Researcher: The binder covers a surface of strands and loops, dotted with aromatic and charged side chains, on the putative type IV secretion lipoprotein VirB7 from the Bacteroidota/Chlorobiota group.

The target sequence is: MKRIIPAIFLMLLLTGCSRDLKAVYSNENGSPVKQGGAKPFTFEVYSELEIVKIRTYHWNDGKGSPAGDIILVGADGKERRRWNAEAKTGRNGVASAIWEAETGIILKPGRYSVKTSDDRTWSYNEASLGAGFTSIYTQK

The starting minibinder, 67 residues long, is: QLNYRQRLRAAKKKGKPTTIRVYFEYFLSMMRQALEIKRSGGPPNPDFDFEEEMEDMFEDFLEFLQQ

How do they fit together?

Modeller: The binder's first helix lies against target Tyr25 and Tyr46, the loop after its second helix crosses target Gly30, and its third helix presents acidic side chains to basic ones. All structures and binding verdicts here come from computation, not experiment. Each step makes one or more swaps in the running best and is judged against it.

Researcher: Binder loop residue Asp47 hydrogen-bonds to target Tyr57 and the backbone of Arg91 and Asn92. What does D47N do?

Modeller: It is predicted to bind worse, so the starting design stays. No reliable pose emerges, but removing a negative charge beside target Arg91 may be costly in this setting.

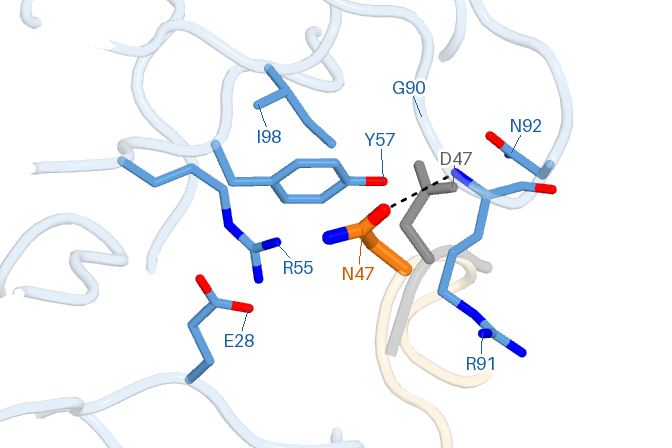
D47N near target Tyr57, Arg91 and Asn92, with the old side chain gray, the new one orange and target residues blue. Here and below, any dashes link polar atoms that lie close in one sampled model; the text counts only contacts that most of the models share.

Researcher: Next door, binder Phe48 rests on target Glu28, Asn29 and Gly30. How does F48Q fare?

Modeller: Predicted affinity is far lower, and the binder cannot be placed with confidence. A flat ring probably covers this glycine-containing loop in a way that flexible, polar glutamine cannot.

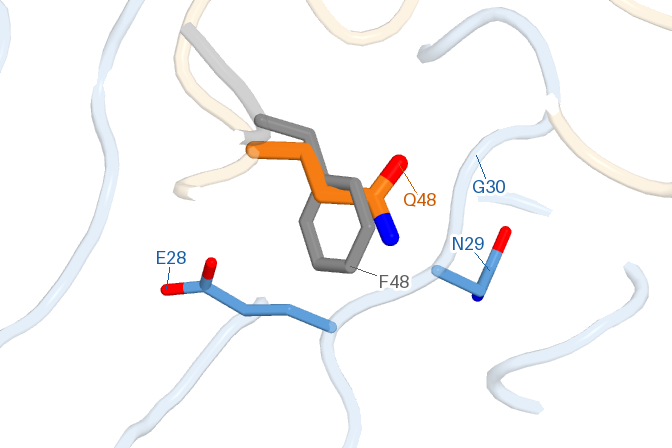
F48Q beside target Glu28, Asn29 and Gly30.

Researcher: Q1Y and N3F come together. Binder Gln1 only grazes the target, while Asn3 hydrogen-bonds to the target's Ser26 backbone and touches its Phe41.

Modeller: The pair comes out behind in the prediction, without a dependable pose. Phenylalanine cannot make that side-chain hydrogen bond, though neither swap can be blamed alone.

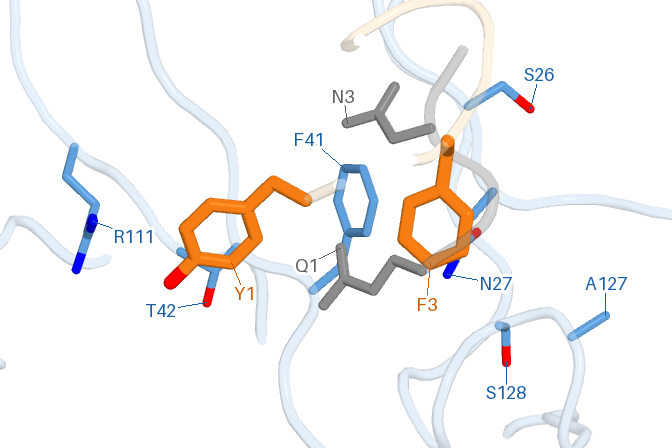
Q1Y and N3F near target Ser26, Phe41 and Ala127.

Researcher: What about F48A, which trims the binder's ring over target Glu28 to Gly30 down to a methyl group?

Modeller: It is far less likely to bind, by the model. Its placement is uncertain, but alanine presumably leaves that loop uncovered, so glutamine's polarity is unlikely to be the whole problem.

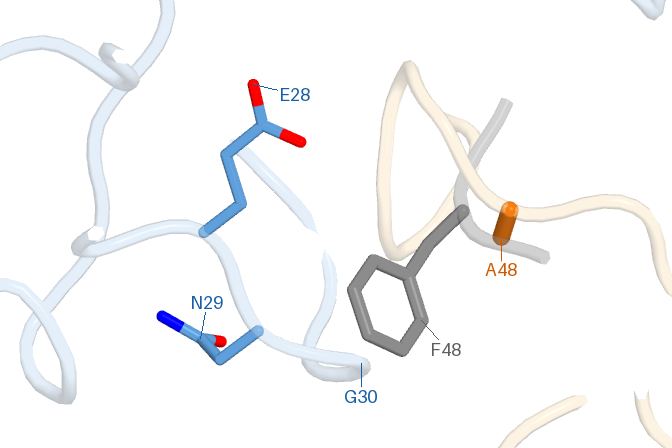
F48A with target Glu28, Asn29 and Gly30.

Researcher: Binder Pro43, also in the loop, just brushes target Pro32. What happens with P43E?

Modeller: It is predicted to bind better and becomes the running best. Glutamate only skims target Pro32 and Trp59, so its own contacts do not explain the gain. Elsewhere, binder Glu52 gains a salt bridge to target Arg91, while binder Asn45 loses its hydrogen bond to target Tyr57. Replacing a rigid proline may let the loop settle differently.

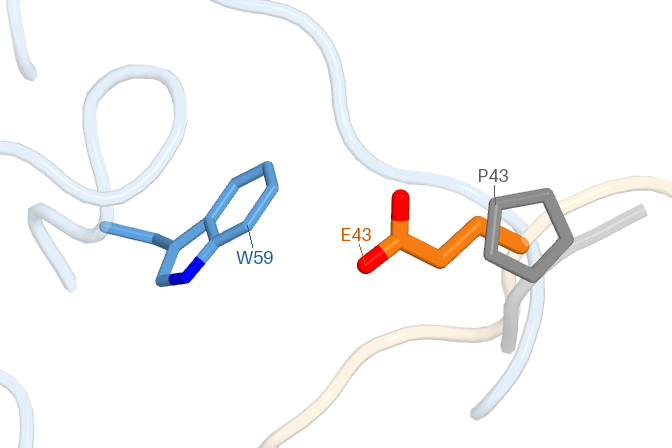
P43E beside target Trp59.

Researcher: In the first helix, binder Gln6 lies against target Tyr25, Glu44 and Tyr46 and hydrogen-bonds to the Glu44 backbone. And Q6P?

Modeller: That swap is expected to reduce affinity. Proline keeps only the contact with target Tyr25, and binder Ala10 leaves target Tyr46. The likely causes are lost reach, a missing hydrogen bond and proline's tendency to disturb helices.

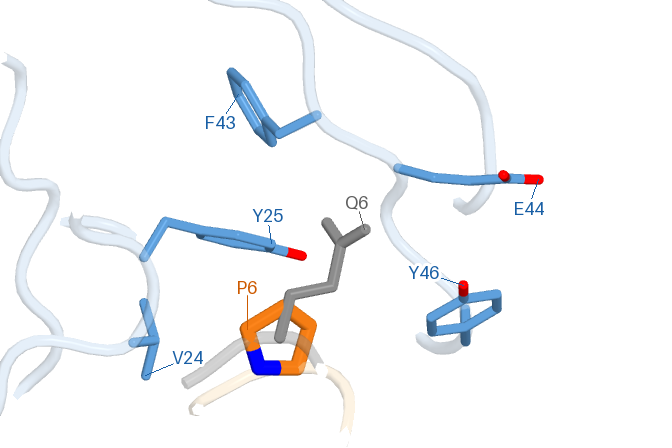
Q6P among target Tyr25, Glu44 and Tyr46.

Researcher: E43Y replaces the binder glutamate that lightly touches target Pro32 and Trp59. What follows?

Modeller: The design comes out far behind in the prediction, so Glu43 stays. Tyrosine does settle on target Trp59, but the bridge from binder Glu52 to target Arg91 disappears. The loop may revert to its earlier arrangement, and an added aromatic contact evidently need not pay.

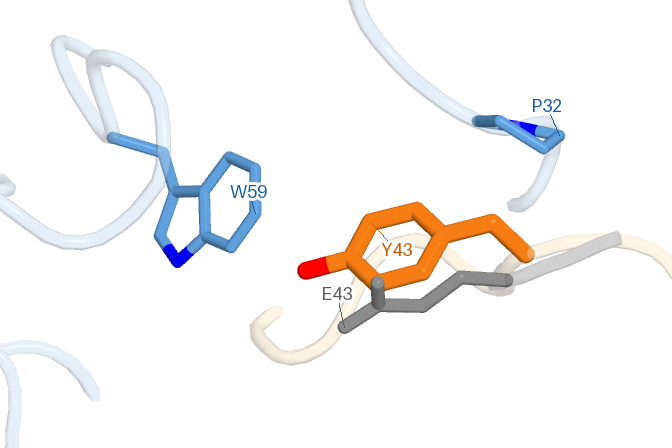
E43Y near target Pro32 and Trp59.

Researcher: Binder Asp49 in the loop and Glu52 in the third helix both form salt bridges with target Arg91. What do D49F and E52R do together?

Modeller: Predicted affinity is much lower, with no trustworthy pose. Removing both acids and putting a positive charge near that arginine plausibly turns attraction into repulsion, though the two effects cannot be separated.

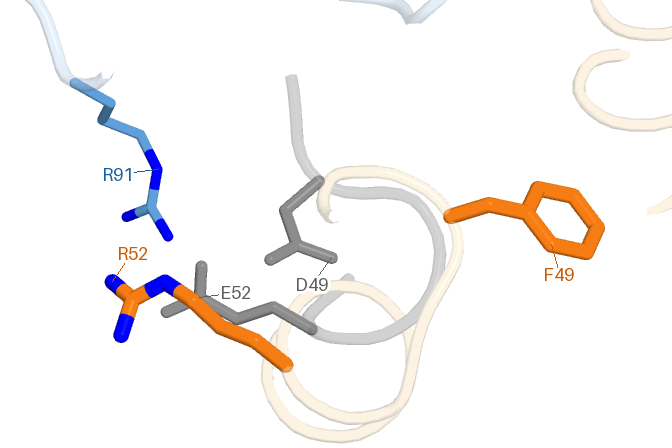
D49F and E52R near target Arg91, with the variant laid onto the earlier design's pose.

Researcher: In the running best, Arg9 of the binder's first helix hardly reaches target Val24, Tyr25 and Leu49. How about R9Q?

Modeller: It is expected to enhance affinity and is carried forward with P43E. Glutamine hydrogen-bonds to the target's Val24 backbone and nestles against its Tyr25 and Tyr46. A shorter, neutral side chain seems to fit this space more closely.

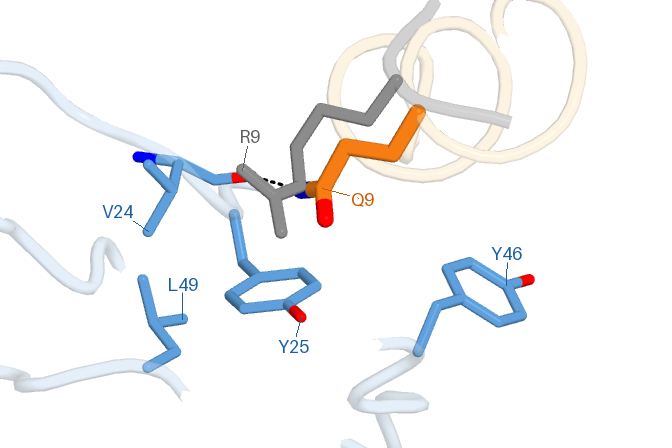
R9Q among target Val24, Tyr25, Tyr46 and Leu49.

Researcher: Binder Asn3 still hydrogen-bonds to the backbone of target Ser26. What does N3P change?

Modeller: Predicted affinity is about the same, and the running best keeps its asparagine. Proline gives up the bond and leans on target Asn27, while neighbouring contacts reshuffle. The gains and losses may simply cancel.

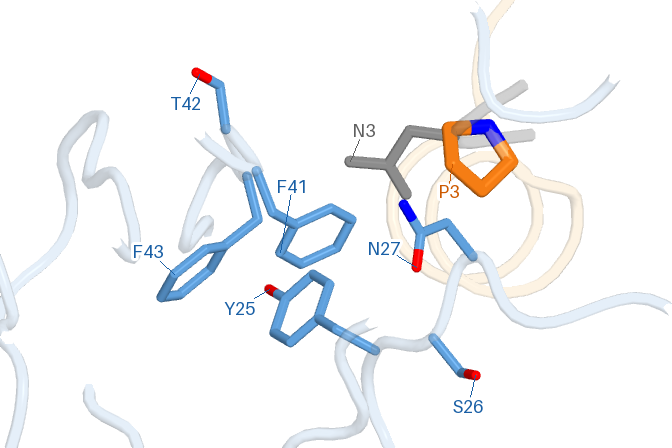
N3P near target Ser26, Asn27 and Phe41.

Researcher: The next step pairs F48L with D49Q, changing the binder's ring on target Glu28 to Gly30 and an acid bridging to target Arg91.

Modeller: It is predicted to bind far worse, and no convincing pose is found. Leucine may be a poor substitute for a flat ring, but the lost charge could also contribute.

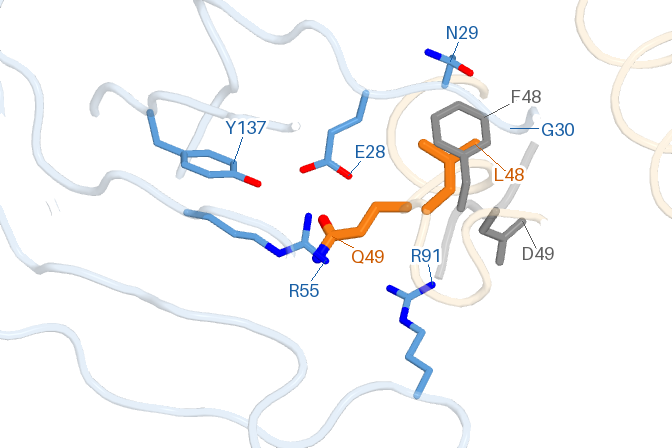
F48L and D49Q with target Glu28, Asn29, Gly30 and Arg91.

Researcher: What of Q9V with Q33Y? Binder Gln9 bonds to the target's Val24 backbone and touches its Tyr25 and Tyr46. Binder Gln33, in the second helix, bonds to the backbone of target Gly30.

Modeller: That design is less likely to bind, by the model. Valine still touches both tyrosines but loses the hydrogen bond, while binder Tyr33 keeps the bond to target Gly30. Binder Glu52 also loses its bridge to target Arg91. Those polar losses may matter, but neither swap is isolated.

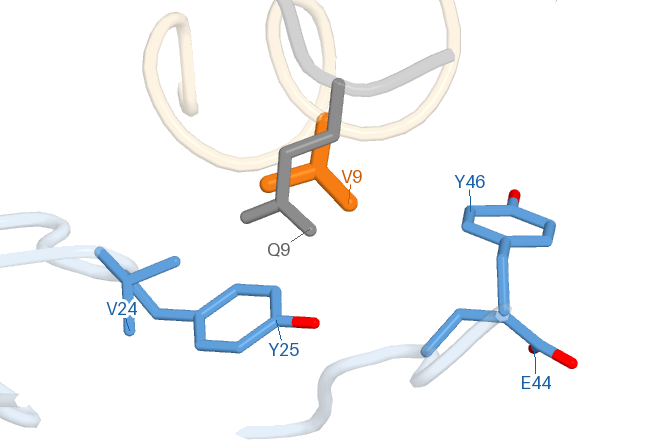
Q9V beside target Val24, Tyr25 and Tyr46.

Researcher: Q6P returns, now with Gln9 in the binder. Here Gln6 touches target Tyr25, Phe43, Glu44 and Tyr46, still bonding to the Glu44 backbone.

Modeller: Predicted affinity is far lower this time. Proline again touches only target Tyr25, and binder Gln9 loses its packing against both target tyrosines. The disturbance appears to spread along the helix, which could explain the larger penalty.

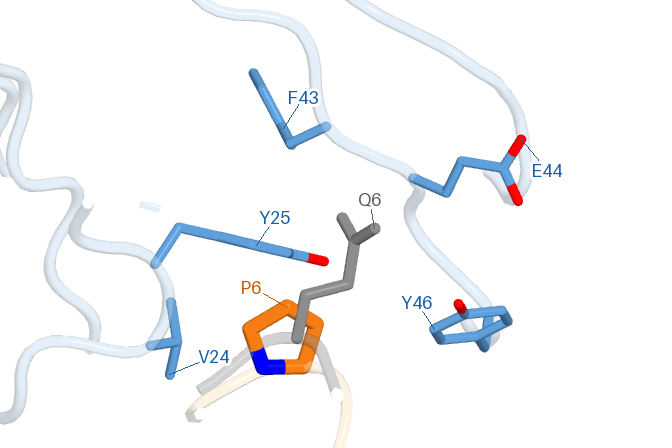
Q6P with target Tyr25, Phe43, Glu44 and Tyr46.

Researcher: D49E lengthens the binder loop's acid that pairs with target Arg91. What is the result?

Modeller: It comes out about level in the prediction, so Asp49 stays. Glutamate lies against that arginine without the salt bridge. Keeping a negative charge nearby may be enough.

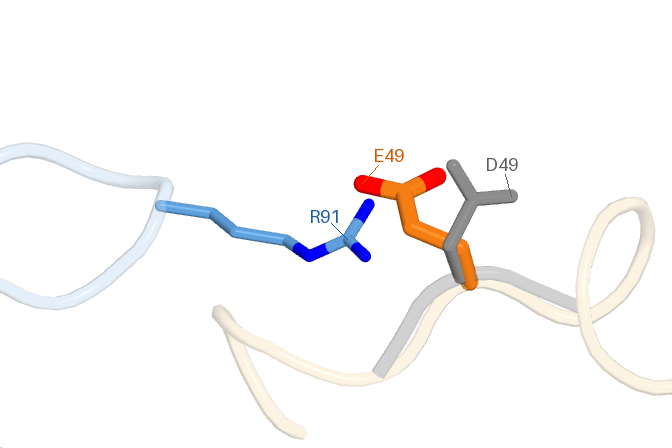
D49E beside target Arg91.

Researcher: Arg5, in the binder's first helix, runs along target Ala23, Val24 and Tyr25 and hydrogen-bonds to the Ala23 backbone. How does R5Y do?

Modeller: It is expected to reduce affinity sharply. Tyrosine covers the same residues plus target Ser26, but the hydrogen bond goes, as does the bridge from binder Glu52 to target Arg91. Broader packing apparently cannot replace those polar links.

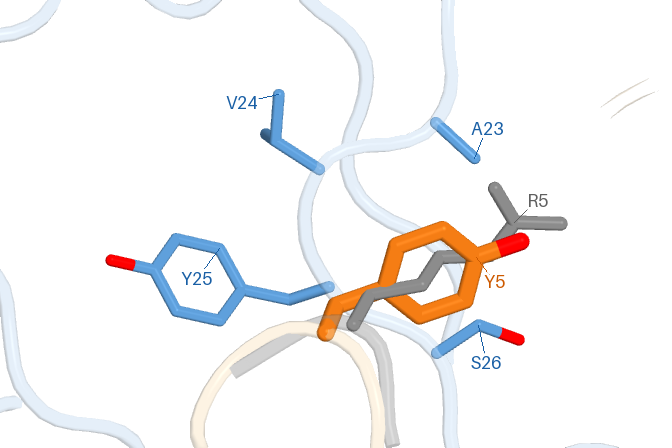
R5Y along target Ala23, Val24, Tyr25 and Ser26.

Researcher: And Q6V with F48Y? These change the binder glutamine bonded to target Glu44 and the ring covering target Glu28 to Gly30.

Modeller: The pair is much less likely to bind, by the model, and its pose is unresolved. Valine cannot make glutamine's hydrogen bond, and tyrosine's hydroxyl might crowd the loop. Either or both could be responsible.

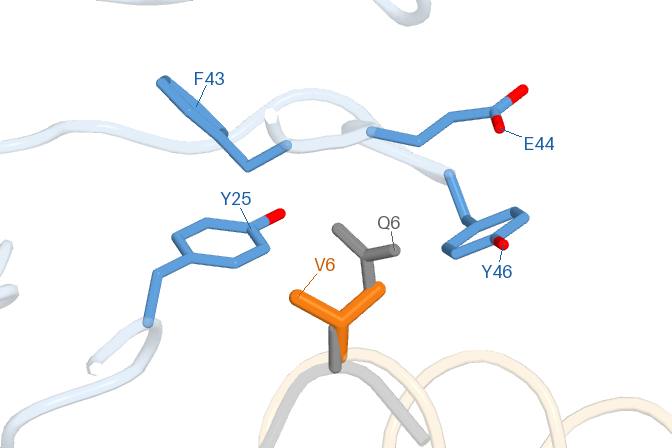
Q6V near target Tyr25, Phe43, Glu44 and Tyr46.

Researcher: K13Q comes with D47N. Lys13, in the binder's first helix, rests on target Tyr46. Binder Asp47 touches target Tyr57, Gly90 and Arg91, hydrogen-bonding to Tyr57 and the Arg91 backbone.

Modeller: Predicted affinity is higher, making this the running best. The pose shifts. Binder Gln13 hydrogen-bonds to target Tyr25 and the backbone of Tyr46 and Ser47. Binder Asn47 bonds to target Glu28 and still touches Tyr57, while binder Gln6 moves its bond from the target's Glu44 backbone to that of Thr42. Since D47N alone is unfavourable in the starting design, Gln13 may drive the gain, or the new pose may suit asparagine. No step tests K13Q alone.

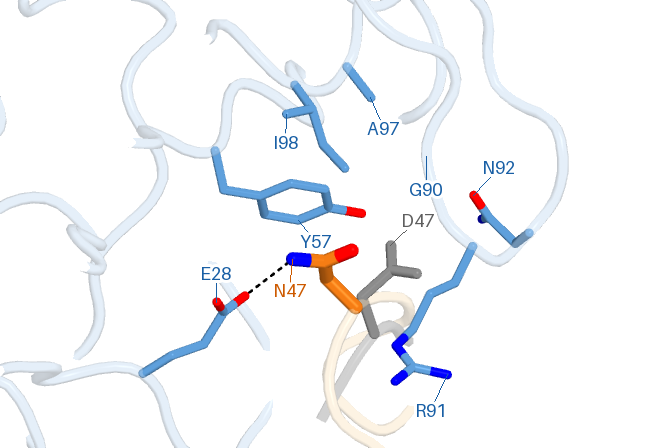
D47N among target Glu28, Tyr57, Gly90 and Arg91.

Researcher: Which design is best overall?

Modeller: The one carrying R9Q, K13Q, P43E and D47N. It is predicted to bind far better than the start, with a confidently modelled interface.

Its sequence is: QLNYRQRLQAAKQKGKPTTIRVYFEYFLSMMRQALEIKRSGGEPNPNFDFEEEMEDMFEDFLEFLQQ

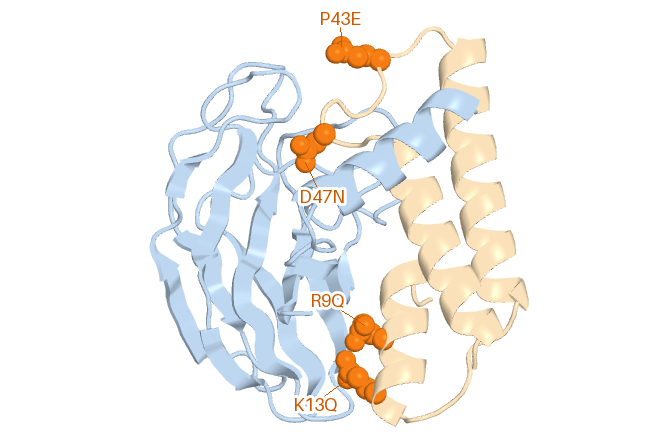
The whole final complex, with the target pale blue, the binder pale orange and side chains that differ from the start as orange spheres.

Researcher: So what does this target want from a binder?

Modeller: Along the binder's first helix, the predictions favor glutamines at positions 6, 9 and 13, which can lie against the target's Tyr25 and Tyr46 patch while offering hydrogen bonds to nearby backbone. Position 5 prefers arginine to tyrosine, whereas position 3 tolerates proline.

In the binder's loop, they favor phenylalanine at 48 over target Glu28 to Gly30, and glutamate at 43. Asparagine at 47 has support only alongside Gln13. Binder Asn45 and Pro46 also sit in the interface, but are untested. An acid suits position 49, and in the final model binder Glu52, Asp56 and Asp60 pair with target Arg91, Arg19 and Lys22, respectively.

The predictions argue against proline at binder position 6, replacing Phe48, stripping the acids at 49 and 52, and trading polar side chains for aromatic bulk at 5 or 43, even when the ring adds contact.